An aspartate set between two leucines on one helical face marks the site examined here, on an HTH luxR-type domain-containing protein from Alphaproteobacteria. All structures were computed, and the effects on binding are predictions that no experiment has tested.

The target sequence was: MSLEYLSALIAARSLEELWALHTRKMADFGFDRLIYGFTRFRAANSFGDRDDVIVLSNHSPEYVRNFVDKGLYKNAPMVRWAAKHVGTSSWRQVSERLARGELTPEELDVLKFNRGMGVVAGYTISFSEVSVRAKGAIGLTARPGLSQDDVERIWAKHGDVIQLMNDVMHLKVHNLPYAAQRPPLTPRQREVLEWVGDGKTTLDIATILGVTQATVEKHLRLARDALDVETTAQAVLKAWFQNQIFRANTP

The starting minibinder, of 68 residues, was: MRRRRLRRKFLRFLRRNRDNLGPYYDVFVRLGDYFFSSGDENIGEILYEFLKDFRDFFFSDEDLEELR

Computed backbone of the complex, before any changes:
């Protein structure tokens, strides 16, 4: 039941648990292959540098290798749509653009690749973000045998709750620790790095936190050590990447 | 009804924090609407525990204590 699922999603304490719950539930609606991307470092009208994008997917390794690692996503019509818009969109819009001759050669190449991989019908959600530099989106691919007309019927019946489940999943991705082989940053170390990322000086941070500047410098040194980096700029970037999970796989 | 009072309390809490919530305000409102329509008597506790997950991002400890 949807209430029991939302309660379980809210209660999830790891990204692996969250993703396993979400992929299973979306499959119950008929969407058996998901690809989620999120970045805090986008450029205008794009998802920015691939190395700054967190990707979660249960597509095949071959699909992820080509679509993500080899960069086909940069020319995907629905990824381009998500970079410029907020909300939900049917993949029917791609078929309509194709029929009007409005796809570029590069977009056509992605469409052909997707069709060859059985990625033919679905919906895309582009999430609202608090920062203009942030962008998150998810593609929900219908299982084999479902047409785009079938997807429209699913969305007409369940689209509101599907969107809410995805919004909650997206919020949780921001706040859940990634399981790593290294100990995580302490809450204070992470807090200090976040203020540095906002452009605050160590003196500013000392004032904000009610501590000495020497204490802030100690937290920054310990954060660099924990992340195994040499500079505070590297630490800020790598702390953000601690939440990067390329493939969620729960044993 | 106790549930109606709790719902009004929850919505007032969200409205007080609207600027911090930004675009996520509507998500929390919709989530509350979904849970409060369910008739489950534990809704307040479930939502309170969820709000606590975002304590240092969107909400102050003082606001959360007032909601409790």
């Amino acid at each position: 039941m949807s209430l029991e699922y939302l309660s379980a999603l809210i209660a999830a304490r790891s990204l692996e648990e969250l993703w396993a719950l979400h992929t299973r539930k979306m499959a119950d609606f008929g969407f058996d292959r998901l690809i989620y991307g999120f970045t805090r470092f986008r450029a205008a009208n794009s998802f920015g540098d691939r190395d700054d994008v967190i990707v979660l997917s249960n597509h095949s390794p071959e699909y992820v290798r080509n679509f993500v690692d080899k960069g086909l996503y940069k020319n995907a019509p629905m990824v381009r749509w998500a970079a410029k818009h907020v909300g939900t969109s049917s993949w029917r819009q791609v078929s309509e653009r194709l029929a009007r001759g409005e796809l570029t050669p590069e977009e056509l190449d992605v469409l052909k690749f997707n069709r060859g991989m059985g990625v033919v019908a679905g919906y895309t959600i582009s999430f609202s973000e608090v920062s203009v530099r942030a962008k998150g989106a998810i593609g929900l691919t219908a299982r084999p045998g479902l047409s785009q007309d079938d997807v429209e019927r699913i969305w007409a019946k369940h689209g509101d709750v599907i969107q809410l489940m995805n919004d909650v999943m997206h919020l949780k991705v921001h706040n859940l620790p990634y399981a790593a082989q290294r100990p995580p940053l302490t809450p204070r170390q992470r807090e200090v790095l976040e203020w540095v990322g906002d452009g605050k000086t160590t003196l500013d941070i000392a004032t904000i936190l009610g501590v000495t500047q020497a204490t802030v410098e100690k937290h920054l040194r310990l954060a660099r050590d924990a992340l195994d980096v040499e500079t505070t700029a590297q630490a800020v970037l790598k702390a953000w990447f601690q939440n990067q999970i390329f493939r969620a796989n729960t044993p | 009804m106790r549930r109606r009072r709790l719902r009004r309390k929850f919505l007032r809490f969200l409205r007080r924090n609207r600027d911090n919530l930004g675009p996520y305000y509507d998500v929390f409102v919709r989530l509350g609407d979904y849970f409060f329509s369910s008739g489950d008597e534990n809704i307040g506790e479930i939502l309170y525990e969820f709000l606590k997950d975002f304590r240092d991002f969107f909400f102050s400890d003082e606001d959360l204590e007032e909601l409790r």

The binder's second and third helices lay against that aspartate, target Asp167, its neighbours Leu164 and Leu171, and a second target helix bearing Leu3, Leu6 and Ile10. Each round mutated the running best binder, initially the starting design.

Round 1 changed phenylalanine 28 to arginine, phenylalanine 35 to glutamate and phenylalanine 57 to proline. The first had rested on target Leu171, the second had covered Leu3, Leu6 and Ile10, and the third had grazed Asn175. The predicted hold on the target was looser. No reliable pose emerged, perhaps because charges now faced nonpolar surfaces and proline disturbed the third helix.

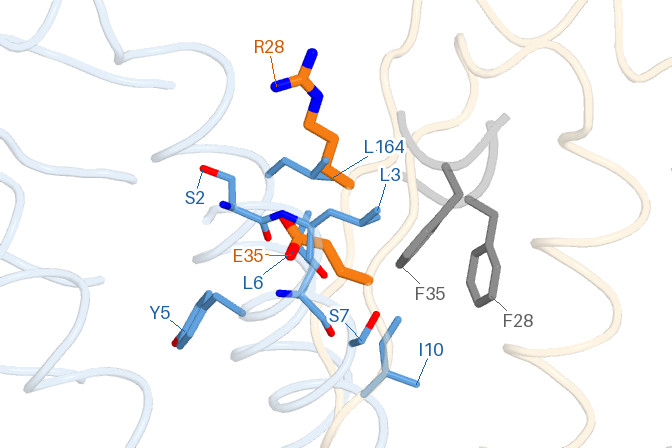
Phenylalanine 35 to glutamate and phenylalanine 28 to arginine, overlaid on the earlier pose, with old side chains gray, new ones orange, and target residues including Leu3, Leu6 and Ile10 blue. Only one of the repeated predictions is pictured each time, with dashes for its possible hydrogen bonds; only those that persist from model to model count as bonds in the text.

Round 2 changed leucine 21 to tryptophan and arginine 30 to aspartate. The leucine had brushed target Val130, while the arginine had touched target Leu164, hydrogen-bonded to the Asp160 backbone and formed a salt bridge with Asp167. In this variant, predicted recognition was poorer. Its placement was uncertain, plausibly because the new carboxylate repelled both target aspartates, although the bulky tryptophan may have contributed.

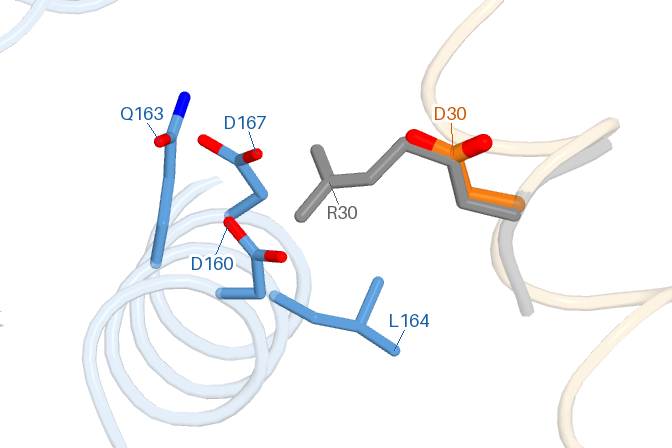
Arginine 30 to aspartate, overlaid on the earlier pose, with target Asp160, Leu164 and Asp167.

Round 3 changed phenylalanine 28 to leucine, serine 38 to alanine and phenylalanine 54 to valine. Both rings had met target Leu171, the latter also Asn175, and the serine had touched target Leu3. As a result of these mutations, computed affinity decreased. No dependable complex was obtained, suggesting that smaller side chains, though nonpolar, covered the site inadequately.

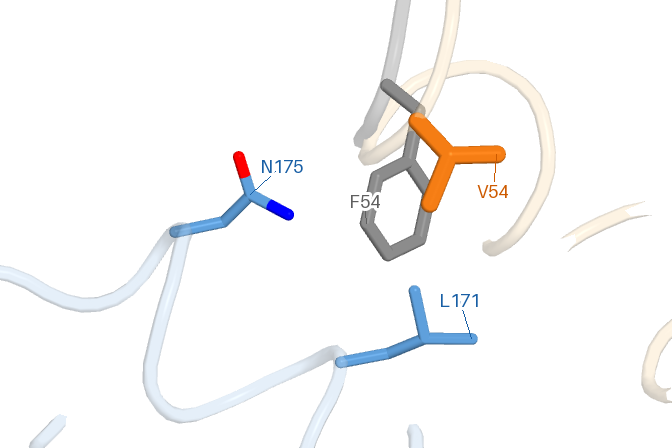
Phenylalanine 54 to valine, overlaid on the earlier pose, with target Leu171 and Asn175.

Round 4 changed phenylalanine 28 to valine, tyrosine 34 to serine and phenylalanine 57 to serine. The tyrosine had spanned target Ser2, Leu3, Leu6 and Leu164, while the phenylalanines had met Leu171 and, faintly, Asn175. The prediction was a probable impairment. The binder could not be placed with confidence, possibly because so much aromatic surface had gone.

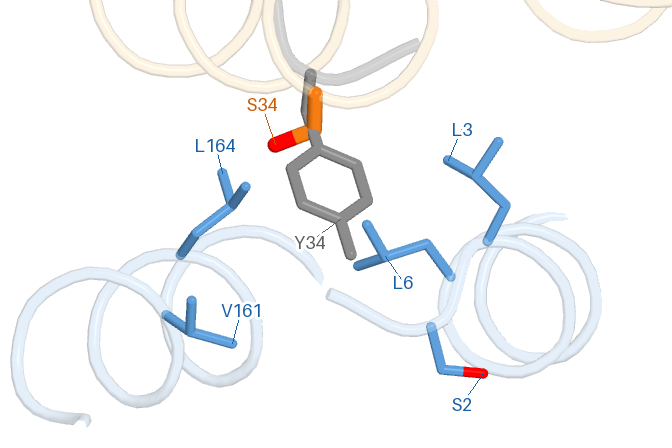
Tyrosine 34 to serine, with target Ser2, Leu3, Leu6 and Leu164.

Round 5 changed only phenylalanine 35 to histidine, replacing the ring against target Leu3, Leu6 and Ile10. The modelled hold was looser, so the starting design remained the running best. No clear binding arrangement was found; histidine's polar nitrogens were probably costly to bury among these hydrocarbon side chains.

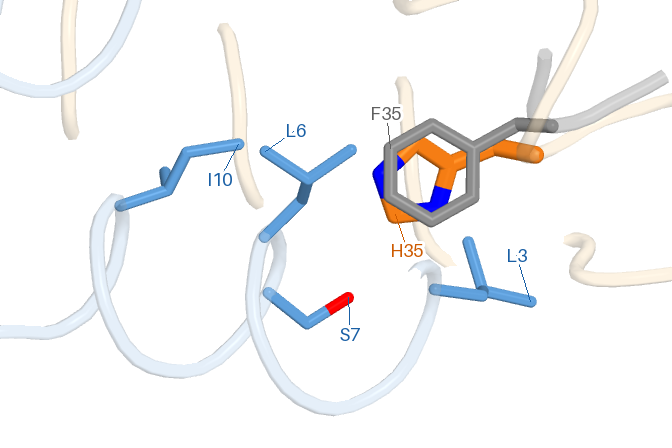
Phenylalanine 35 to histidine, with target Leu3, Leu6 and Ile10.

Round 6 changed leucine 31 to valine, where the second helix had pressed against target Leu6, Leu164 and Val168. Predicted recognition was intact, though no better, and the mutation was not kept. Valine only skimmed target Ile10, Leu164 and Val168, while binder Phe35 gained target Ser7 and binder Tyr34 lost target Leu3. The interface apparently adjusted around the shorter nonpolar residue.

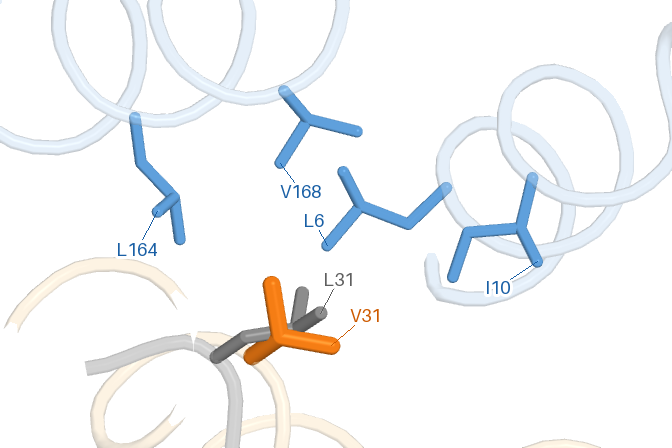
Leucine 31 to valine, with target Leu6, Ile10, Leu164 and Val168.

Round 7 changed phenylalanine 35 to leucine, again opposite target Leu3, Leu6 and Ile10. As a result, predicted affinity increased, and the variant became the running best. Leucine retained only target Leu3, which binder Tyr34 released, while binder Phe50 reached target Leu171. Unlike glutamate or histidine, leucine kept the position nonpolar, and its smaller size may have let the helices settle more favourably.

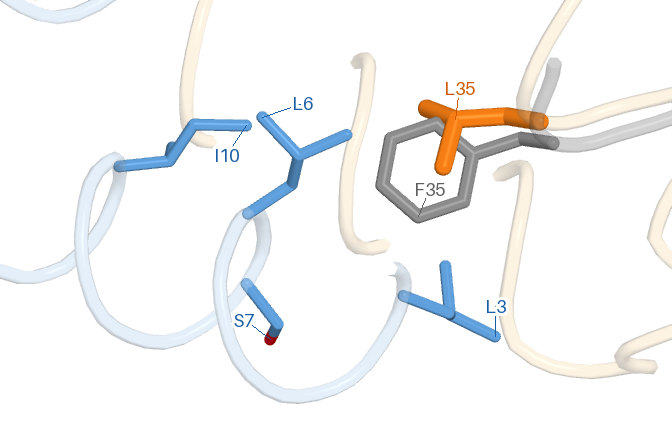
Phenylalanine 35 to leucine, with target Leu3, Leu6 and Ile10.

Round 8 changed glutamate 49 to asparagine and phenylalanine 57 to methionine, both in the third helix. The glutamate had lacked a steady partner, and the ring had grazed target Asn175 and Arg247. Modelling indicated a probable improvement, and both mutations were carried forward. Binder Asn49 brushed target Ile10, Met57 made no lasting contact, and binder Tyr34 gained target Val161. These small shifts did not clearly explain the gain.

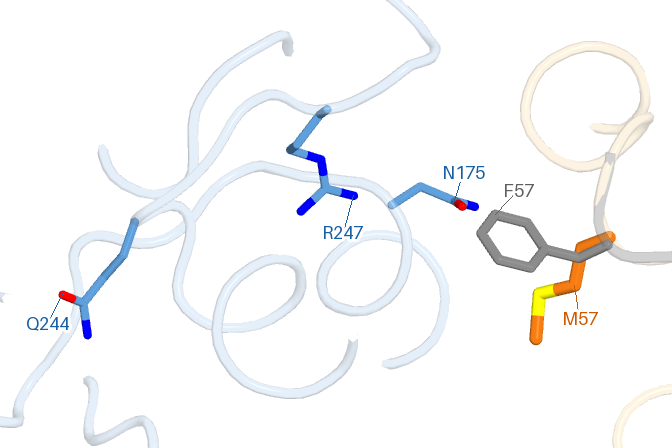
Phenylalanine 57 to methionine, with target Asn175, Gln244 and Arg247.

Round 9 changed tyrosine 34 to leucine and serine 60 to threonine. The tyrosine had hydrogen-bonded to target Ser2 and lain against Leu6, Val161 and Leu164; the serine, in a loop, had no regular contact. The expected hold was looser. Leucine reached only target Leu164 and threonine engaged nothing, suggesting that the lost ring and hydroxyl mattered.

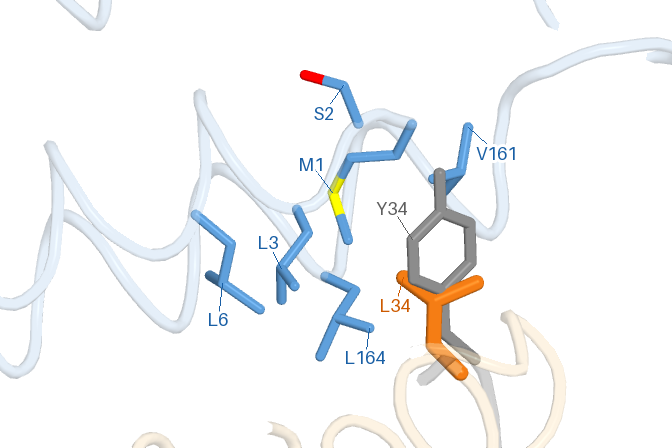
Tyrosine 34 to leucine, with target Ser2, Leu6, Val161 and Leu164.

Round 10 paired tyrosine 34 to leucine with aspartate 40 to glutamine. The tyrosine had the same partners as before, and the loop aspartate had rested on target Leu3. In this variant, modelled recognition was poorer. Leucine kept only target Leu6, and glutamine skimmed target Leu3 and Ser7. New contacts from binder Arg30 and Ser38 apparently could not offset these losses and the separation of binder Phe50 from target Leu171.

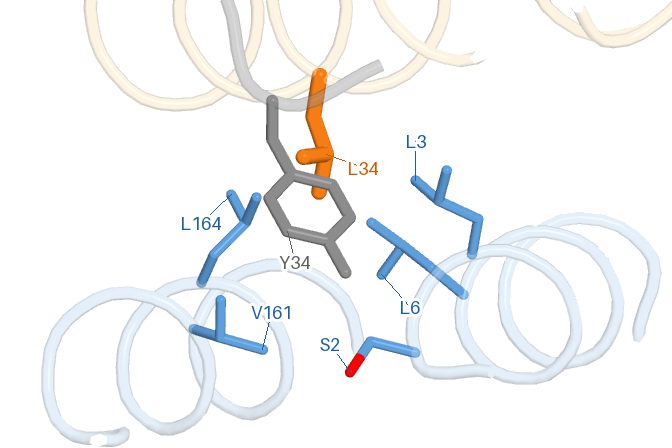
Tyrosine 34 to leucine, with target Ser2, Leu3, Leu6 and Leu164.

Round 11 changed valine 29 to isoleucine and aspartate 40 to glutamine. Only the aspartate had steadily touched the target, at Leu3. Computed affinity held, and neither mutation was retained. Glutamine preserved that contact and isoleucine added none, consistent with some tolerance at both positions.

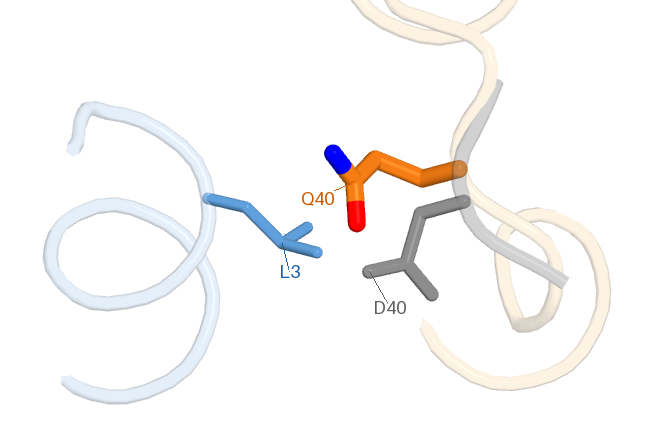
Aspartate 40 to glutamine, with target Leu3.

Round 12 changed phenylalanine 13 to isoleucine and aspartate 53 to alanine. The phenylalanine, in the first helix, had no stable target contact, whereas the aspartate had formed salt bridges with target Arg13 and Lys172. Predicted affinity showed a probable improvement, and both mutations entered the running best. The bridges vanished, as did some contacts of binder Leu31 and Phe50, but the alanine's backbone hydrogen-bonded to target Asn175. Salt bridges can cost as much in lost hydration as they return, although the isoleucine might equally have helped through the binder's fold.

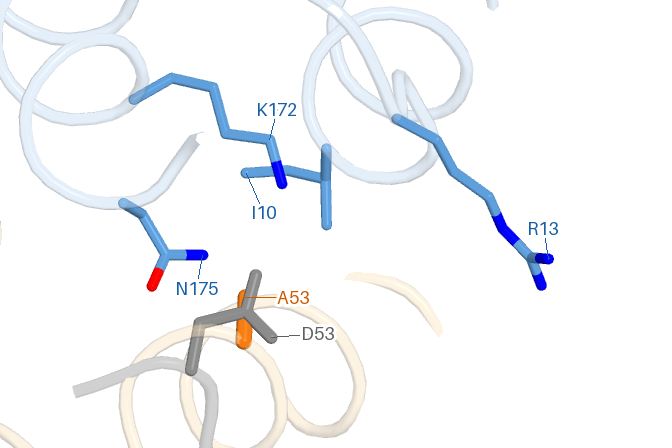
Aspartate 53 to alanine, with target Arg13, Lys172 and Asn175.

Round 13 changed arginine 2 to serine, lysine 9 to arginine and tyrosine 34 to leucine. Only the tyrosine had engaged the target, at Leu6, Val161 and Leu164. The predicted hold was looser. Leucine scarcely reached target Leu164, and binder Leu31 lost target Leu6, although binder Phe54 gained target Lys172. Thinner packing along the second helix was the likely cause.

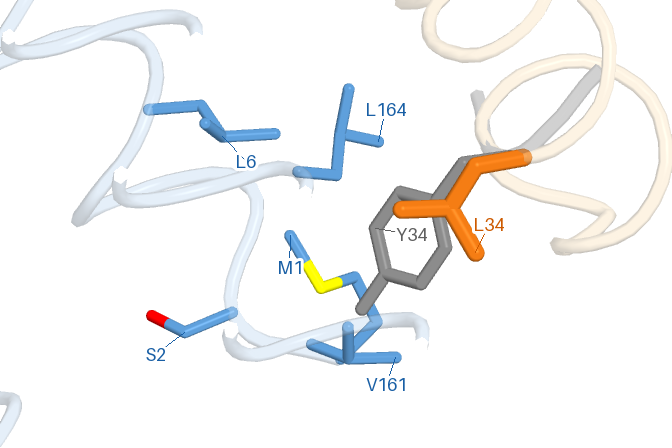
Tyrosine 34 to leucine, with target Leu6, Val161 and Leu164.

Round 14 changed arginine 2 to serine, lysine 9 to arginine and leucine 51 to valine, all at positions without steady target contact. In this variant, predicted recognition was better, and all three mutations were kept. The new residues also stayed off the target, but binder Phe50 gained target Leu6 and binder Ala53 gained target Ile10. The third helix may have shifted, though no single mutation could be credited.

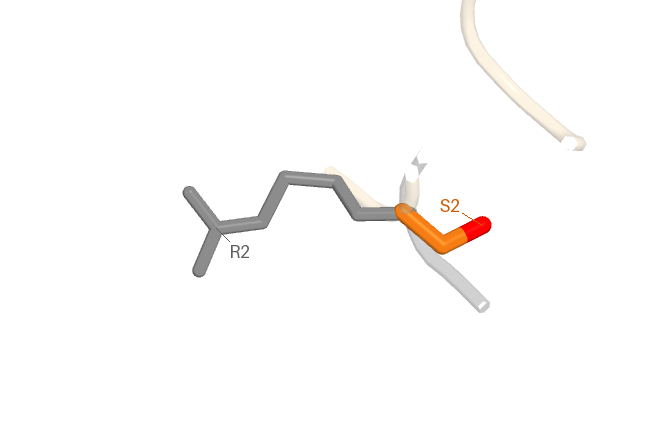
Arginine 2 to serine, with no target residue near enough to be drawn.

Round 15 changed isoleucine 13 to phenylalanine, leucine 47 to isoleucine and asparagine 49 to glutamate. Only the asparagine had met the target, lightly, at Ile10. As a result, computed affinity decreased sharply. Glutamate still grazed that residue and binder Leu35 regained target Leu3, but binder Val27 lost target Leu171 and binder Ala53 lost target Ile10. Altered packing within the binder may have contributed, since the contacts hardly explained so large a fall.

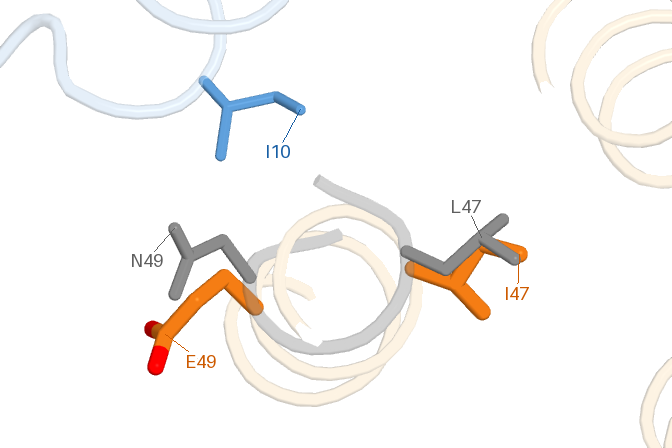
Asparagine 49 to glutamate and leucine 47 to isoleucine, with target Ile10.

Round 16 changed valine 27 to alanine and phenylalanine 50 to leucine. The valine had sat against target Asp167 and Leu171, and the ring against target Leu6, Ile10 and Val168. The prediction was a probable impairment, and a large one. No trustworthy pose remained, perhaps because shrinking side chains on both contacting helices hollowed out the interface.

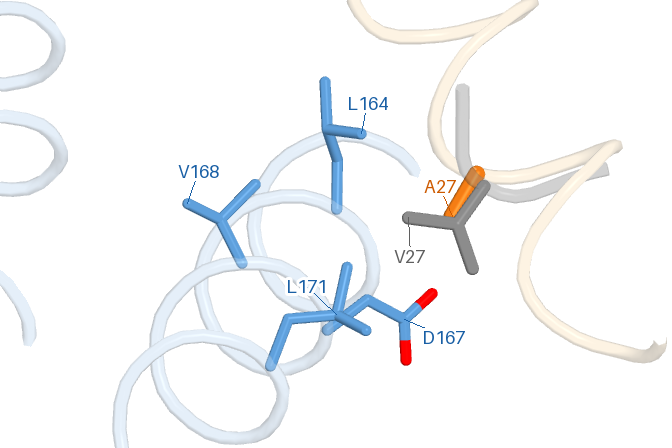
Valine 27 to alanine, with target Asp167, Val168 and Leu171.

Round 17 changed tyrosine 24 to lysine and phenylalanine 54 to arginine. The tyrosine had hydrogen-bonded to target Glu129 and covered Val130 and Leu171; the phenylalanine had met target Ile10, Leu171 and Asn175. The modelled hold was far looser. The binder's position became uncertain, probably because flexible, charged side chains could not replace the rings around target Leu171.

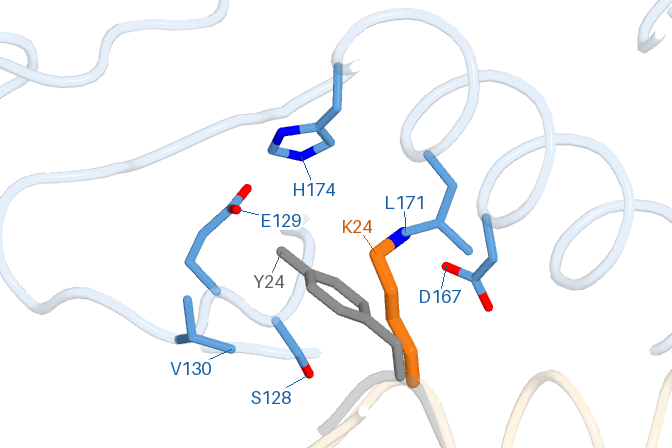
Tyrosine 24 to lysine, overlaid on the earlier pose, with target Glu129, Val130 and Leu171.

Round 18 changed tyrosine 34 to leucine alone, replacing the residue that hydrogen-bonded to target Ser2 and contacted Leu6, Val161 and Leu164. Predicted recognition was poorer, and the running best stood. Leucine retained only target Leu164, and although binder Leu35 and Met57 gained contacts, binder Phe50 and Ala53 lost those acquired in round 14. This isolated the cost of the mutation, probably because leucine could not bridge the two target helices as tyrosine did.

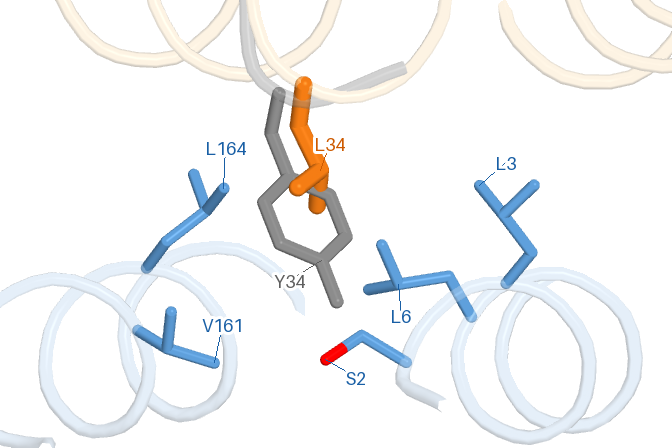
Tyrosine 34 to leucine, with target Ser2, Leu6, Val161 and Leu164.

The best design overall came from round 14 and combined the mutations of rounds 7, 8, 12 and 14. Its interface was modelled with confidence, and it was predicted to bind far better than the starting design.

Its sequence was: MSRRRLRRRFLRILRRNRDNLGPYYDVFVRLGDYLFSSGDENIGEILYNFVKAFRDMFFSDEDLEELR

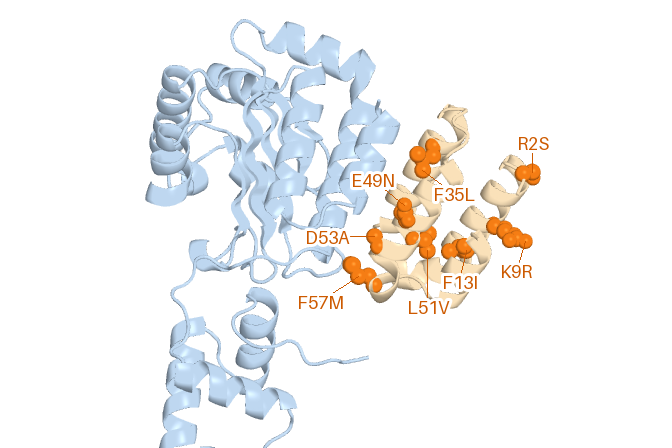
The whole final complex, with the target pale blue, the binder pale orange and side chains that differ from the start as orange spheres.

The predictions favoured a broad nonpolar binder face with polar contacts at its edges. Binder Tyr34 had the clearest support, its ring spanning target Leu6, Val161 and Leu164 beside a hydrogen bond to Ser2. At binder position 35, leucine was preferred to phenylalanine, and both to histidine, while position 31 accepted leucine or valine. Binder Tyr24, Val27, Phe28 and Phe54 surrounded target Leu171, binder Phe50 covered target Leu6, Ile10 and Val168, and binder Arg30 paired with target Asp167, although these positions were only mutated in combination.

The salt bridges from binder position 53 were dispensable, and residues outside the interface could also alter predicted affinity. The models argued against placing charges on the nonpolar patches, setting an acidic side chain opposite target Asp167, and shrinking the aromatic residues at binder positions 28, 34, 50 and 54.